# A minibinder against an archaeal MoaD/ThiS family protein

The surface this binder covers is a patch of strands and loops bordered by a short stretch of helix, with a mixture of hydrophobic and charged side chains. It belongs to a MoaD/ThiS family protein from an uncultured archaeon.

Target sequence: MERNGTRETGRPGRPDIRLDGRKTAVVGRPGSVRELLALLKISPQEALVRVDGKIRPDGFGLAGAKKVEIIRVVFGG

Starting binder, 90 residues: DEIENALAEVQNKMKGNKPKKVVMLSANDEVAKKIVEKLKKLGIPYELKKVSEAEFFEEAKKAAKKYLKKGNIVILIDSDGDITVKAPKQ

Predicted structure:
């Protein structure tokens, strides 16, 4: 009998996305860093985005990305 | 080409937000040198901090957090020469 609830994180075709160190679910499939940040309501000016280990600009495409880390660097509150 | 795009972004942000200067953090001496030469020609005040590839990401986080809130444009240049420009919040 299969075990209920057994599933690896980081399903194929969808990157692991973290915001300030916390895993974050995102609806849809943003094609670029800019689109991802827009979905999260984060201005590109207020964050650094690391895609697969490298800081990438907001125009960078996310096709094939495995891990995306968003670090907010400007404090609005 | 990437350098020219970064400089255009710097000039655009200098008009809108009136930042004090450009603070550059770089793990690539050749790209940093080229950008510095152009900033000098444009009369844009700057500082340059050199870091190793190993230090780059942590130092980039620190620099962005520190200098953006002080009203500076921050340029990050990784060891591959890839350029990121961030400007202070209006």
């Amino acid at each position: 009998m299969e075990r209920n609830g057994t599933r690896e994180t980081g399903r194929p075709g969808r990157p692991d996305i973290r915001l300030d160190g916390r895993k974050t679910a995102v609806v849809g499939r943003p094609g670029s860093v800019r689109e991802l940040l827009a979905l999260l309501k984060i201005s590109p000016q207020e964050a650094l985005v690391r895609v697969d280990g490298k800081i990438r600009p907001d125009g960078f495409g996310l096709a094939g990305a495995k891990k995306v880390e968003i670090i907010r660097v400007v404090f609005g509150g | 080409d990437e350098i020219e795009n970064a400089l255009a972004e710097v000039q655009n942000k200098m008009k809108g937000n009136k930042p004090k200067k450009v603070v550059m953090l770089s793990a690539n001496d050749e790209v940093a040198k080229k950008i510095v030469e152009k900033l000098k020609k444009l009369g844009i005040p700057y500082e340059l901090k050199k870091v190793s590839e190993a230090e780059f990401f942590e130092e980039a986080k620190k620099a962005a957090k520190k200098y953006l809130k002080k009203g500076n444009i921050v340029i990050l240049i990784d060891s591959d020469g890839d350029i990121t420009v961030k400007a202070p919040k209006q």

Every structure and outcome here is a model's prediction, not an experimental finding. Each round makes one or more replacements in the parent, the best binder so far.

## Helix 3 and the binder's sheet

What happens to binding if A60->Q + K65->M is introduced?

Predicted binding drops sharply. In helix 3 of the binder, A60 lies just within reach of target L48 and I55, while K65 rests on target V73. The variant cannot be placed reliably on the target. Glutamine may be too large and polar for that spot, but its effect cannot be separated from the methionine's.

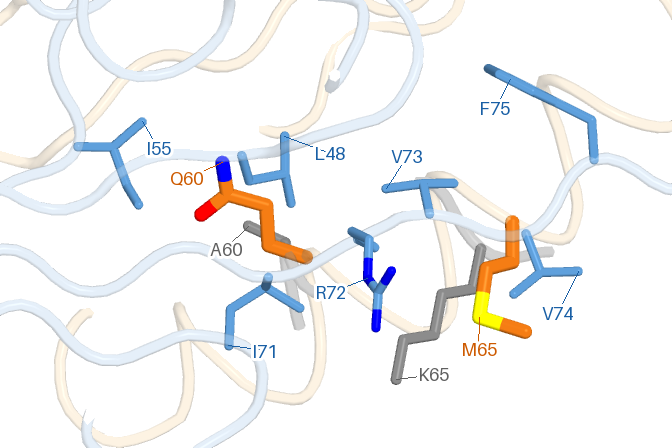
A60->Q + K65->M near target L48, I55 and V73, with old side chains gray, new ones orange and target residues blue. The close-ups each come from a single predicted structure, whose polar contacts are dashed; the text follows the consensus of the predictions, so the two can differ.

Would swapping the parent for the L76->F variant improve binding?

No, the prediction is a large setback. Either side chain in strand 3 meets target L48, and binder F56 even gains a contact with target I55. The contacts do not explain the loss, though the rigid ring may fit less well than leucine.

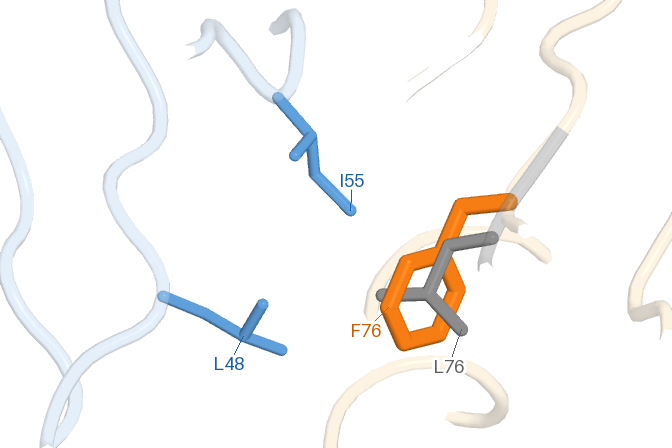
L76->F beside target L48 and I55.

Would K65->R + L68->I + D82->A bind less well than the parent?

No, it is predicted to bind better, and it becomes the parent. R65 keeps the contact with target V73, reaches target F75 and hydrogen-bonds to the backbone of target R72. I68 only grazes target V74, where leucine sat firmly.

In strand 4, A82 gives up salt bridges to target K54 and R56. Target K54 also loses binder D80 but pairs with binder E53 and lies against binder D78, while binder F56 settles on target I55. Arginine's broad, hydrogen-bonding tip is a plausible source of the gain, although no replacement is tested alone.

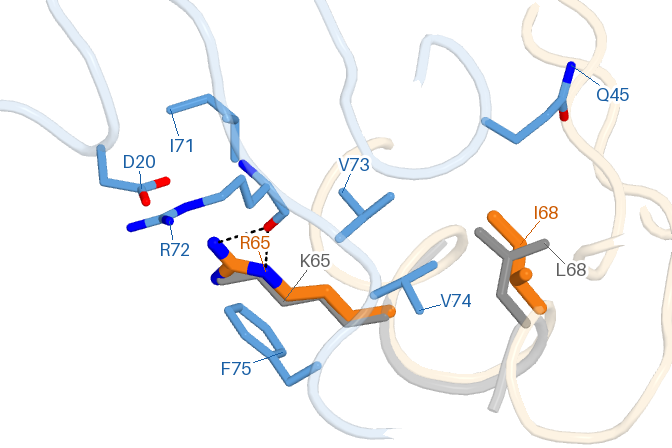
K65->R + L68->I near target R72, V73, V74 and F75.

Is R65->K + A82->D tighter, looser or the same?

Looser, by prediction. Lysine retains only target V73. Binder D82 and D80 regain salt bridges to target K54, but binder E53 loses its own, and binder D78 loses a hydrogen bond to the backbone of target I55. Because I68 is still present, the parent's advantage appears to need R65, A82 or both.

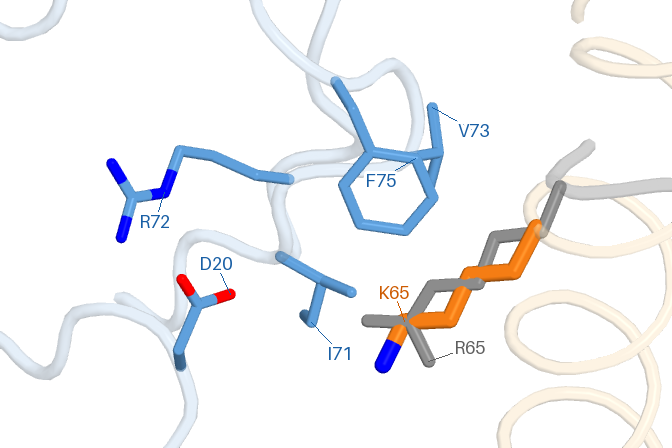
R65->K beside target R72, V73 and F75.

Is I68->M a gain-of-affinity replacement?

No, computed affinity is about unchanged, so I68 stays. Both side chains skim target V73 and V74, and methionine also brushes target Q45. Such light contact probably leaves little to choose between them.

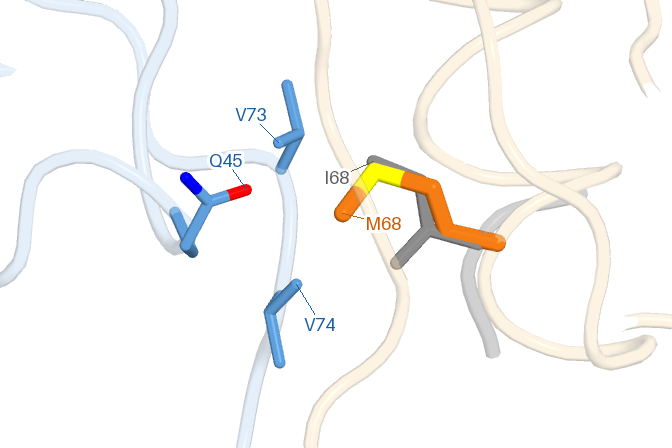
I68->M near target Q45, V73 and V74.

## The helix 3 face and a neighboring loop

How does binding respond to F57->Y + D80->N?

It is predicted to fall steeply, with no dependable bound arrangement. In the parent, F57 lies against target R50, I55 and I71, and loop residue D80 pairs with target R56. Tyrosine may push a hydroxyl into a tight space, and asparagine removes the charge. Either could be responsible.

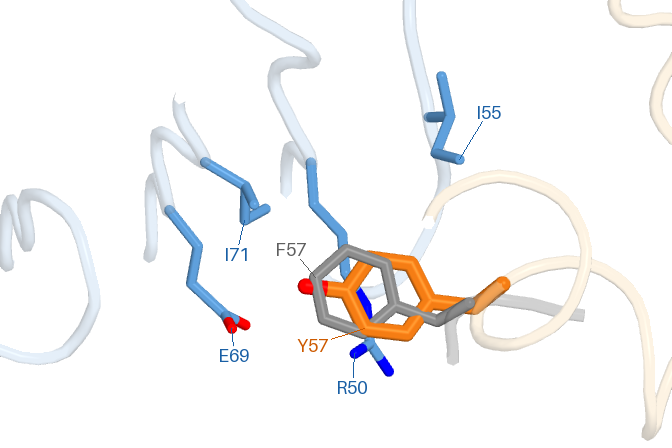
F57->Y among target R50, I55 and I71.

Would A60->Y + D80->W be an improvement on the parent?

No, it is a major setback in the model, which finds no convincing complex. Tyrosine probably needs more room than A60 has beside target L48 and I55, and tryptophan cannot keep D80's salt bridge to target R56. The two effects remain entangled.

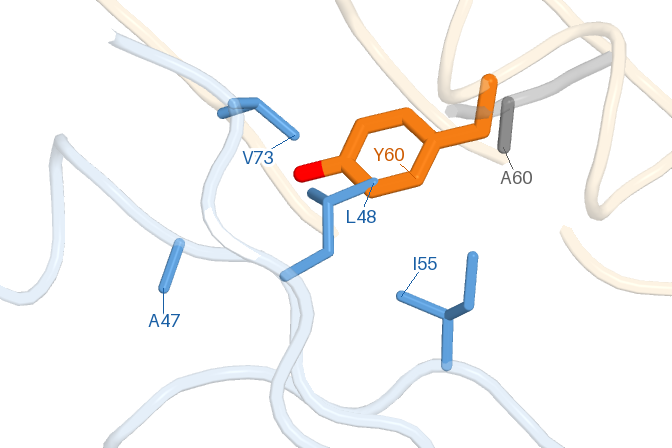
A60->Y laid onto the parent's pose, near target L48, I55 and V73.

Would F56->D + R65->I hold the target less well?

Yes, far less well by prediction, and its placement is uncertain. Aspartate puts a charge where the F56 ring covered hydrophobic target I55. Isoleucine has no side-chain donor to replace R65's hydrogen bond to the backbone of target R72. Both changes plausibly hurt.

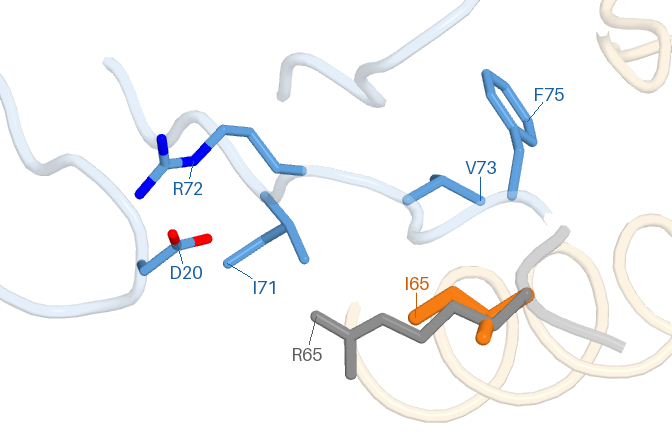
R65->I beside target R72, V73 and F75.

## Around the target's short helix

What is the verdict on K13->F: tighter, looser or the same?

About the same in the model, and the parent stands. K13, in helix 1, makes only glancing contact with target Q45, and phenylalanine finds no lasting partner. The position seems too peripheral to matter much.

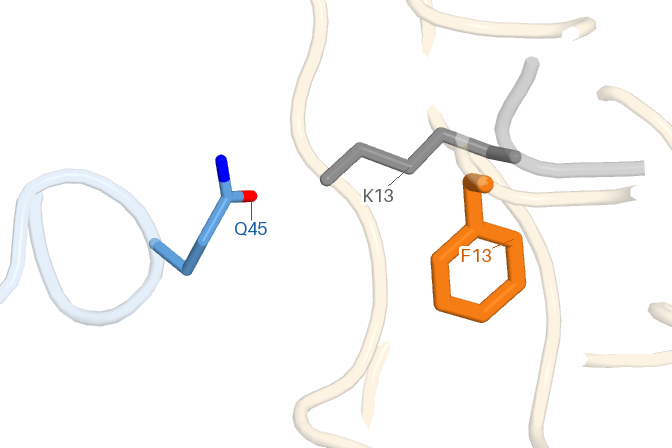
K13->F near target Q45.

Does K86->F raise affinity?

No, it greatly reduces predicted affinity. From strand 4, K86 lies along target L48 and hydrogen-bonds to the backbone of target P44 and A47. Phenylalanine touches target A47 and L48, and binder L76 gains contact with target I55, but the hydrogen bonds vanish. Extra packing apparently cannot replace an amino group that satisfies backbone carbonyls.

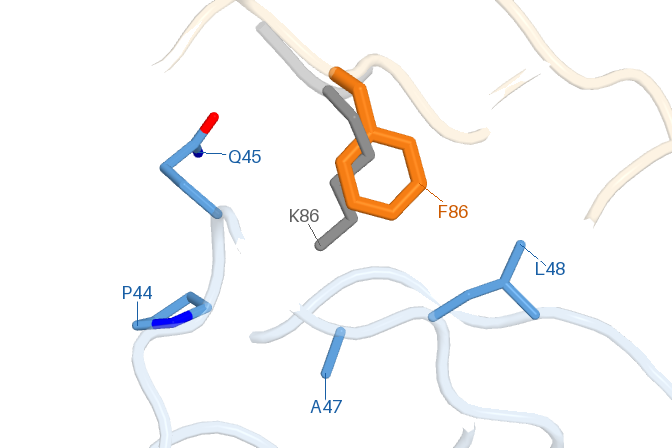
K86->F beside target P44, A47 and L48.

## Around target I55 and I71

What happens to binding with D78->E?

Predicted binding increases, and E78 is carried forward. Aspartate in strand 3 already lies against target K54, forms a salt bridge with it and hydrogen-bonds to the backbone of target I55. Glutamate keeps the charge, the K54 packing and the hydrogen bond, and also presses against I55. Its extra methylene probably allows a closer fit.

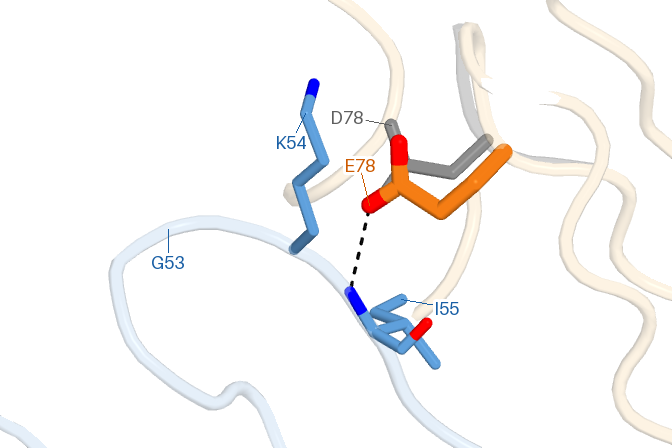
D78->E beside target G53, K54 and I55.

Would trading the parent for F57->V + K61->I improve binding?

Yes, an improvement is predicted, and both replacements enter the parent. V57 still meets target R50 and I55 but no longer reaches target I71, which I61 contacts as lysine did. Isoleucine may be a better hydrophobic partner for I71, with valine leaving it room, but neither can be credited alone.

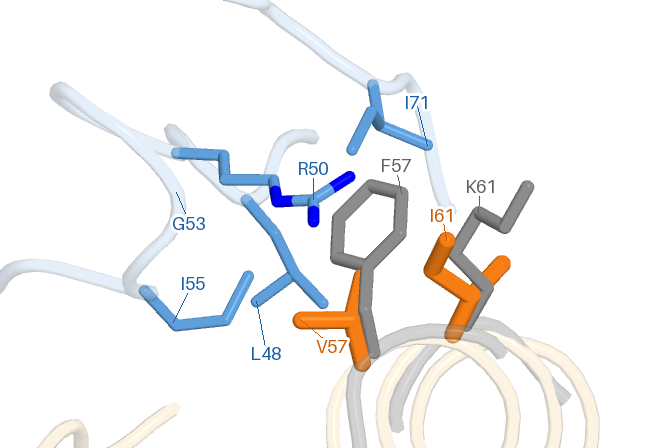
F57->V + K61->I among target R50, I55 and I71.

Would V57->Y + R65->H + D80->S bind less well than the parent?

Yes, predicted binding is much weaker, and no trustworthy pose emerges. Tyrosine adds bulk where V57 meets target R50 and I55. Histidine is probably too short to copy R65's contacts with target R72 and F75, and serine lacks D80's charge for target R56. Any of these could contribute.

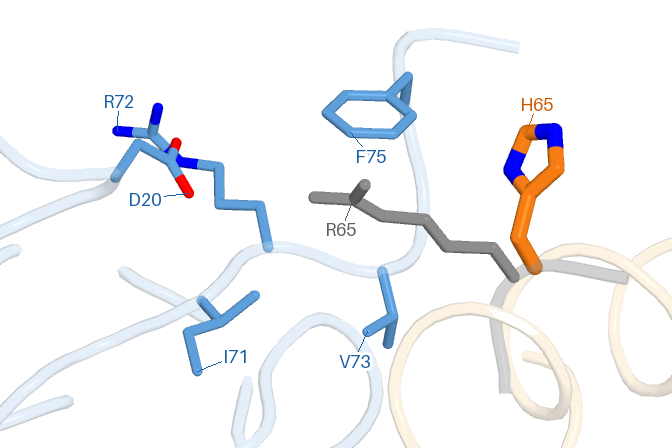
R65->H laid onto the parent's pose, near target R72, V73 and F75.

Does I61->Y + A64->G + K89->H come out tighter, looser or the same?

Much looser, as modelled. Y61 keeps target I71 and adds target L48, but G64 nearly loses alanine's contact with target V73. In a binder loop, H89 leans on target Q45 in place of lysine's salt bridge to target E46. These losses, perhaps with glycine destabilizing helix 3 or tyrosine crowding it, may explain the result.

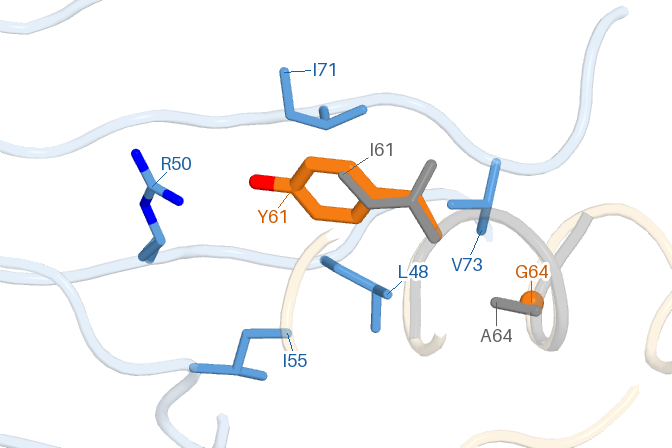
I61->Y + A64->G near target L48, I71 and V73.

## Strand 3 and its surroundings

Is L76->E a replacement that gains affinity?

No, expected affinity falls a long way, and the model cannot settle on a complex. L76 sits against target L48, where glutamate would probably bury an unpaired charge. Together with the phenylalanine result, this suggests that both shape and hydrophobicity matter here.

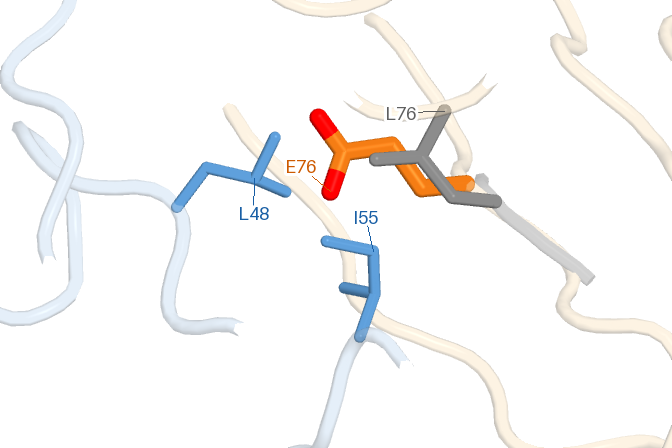
L76->E beside target L48 and I55.

What does introducing E53->A + R65->G + E78->W do to binding?

Predicted binding decreases greatly, leaving no reliable pose. The round removes two acidic partners of target K54, binder E53 and E78, along with the arginine that spans target R72, V73 and F75. Tryptophan's bulk and glycine's flexibility may add to the cost, but the shares are unknown.

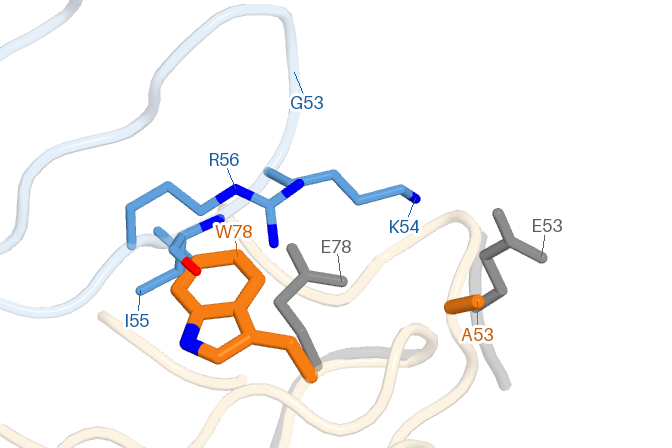
E53->A + E78->W laid onto the parent's pose, near target K54, I55 and R56.

## The whole interface

The best design carries F57->V + K61->I + K65->R + L68->I + D78->E + D82->A. It is predicted to bind far better than the start, with a confidently modelled interface.

Final sequence: DEIENALAEVQNKMKGNKPKKVVMLSANDEVAKKIVEKLKKLGIPYELKKVSEAEFVEEAIKAARKYIKKGNIVILIESDGAITVKAPKQ

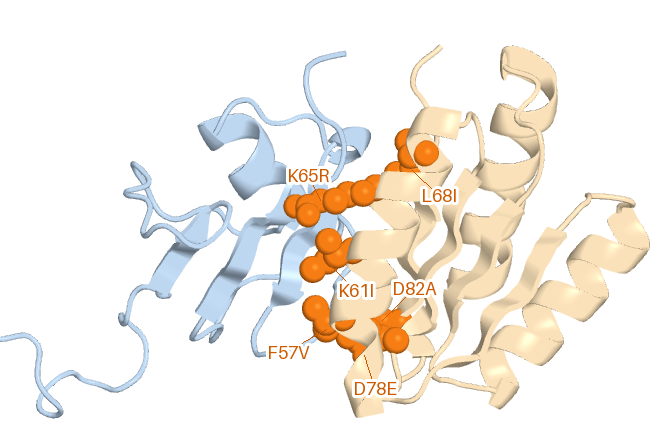
The final complex, with the target pale blue, the binder pale orange and side chains that differ from the start as orange spheres.

The predictions favor a closely fitted hydrophobic center: binder F56 and V57 on target I55, binder I61 on target I71, binder A64 on target V73, and binder L76 on target L48. Binder position 60 seems best kept small, though it only changes in combination.

Around that center, they favor long, charged side chains that reach the target's backbone: binder R65 to target R72, binder E78 to target I55, and binder K86 to target P44 and A47. Complementary charges complete the site, with binder E53 and E78 facing target K54, binder D80 facing target R56, and binder K86 and K89 facing target D58 and E46, respectively. Not every salt bridge is needed, since the design improves in the round that removes binder D82. Binder positions 13 and 68 tolerate the single replacements tried.

The clearest things to avoid are phenylalanine or glutamate at binder position 76 and phenylalanine at 86. Combined replacements also argue, less directly, against tyrosine at 57, glycine in helix 3, and giving up the binder's R65 or D80.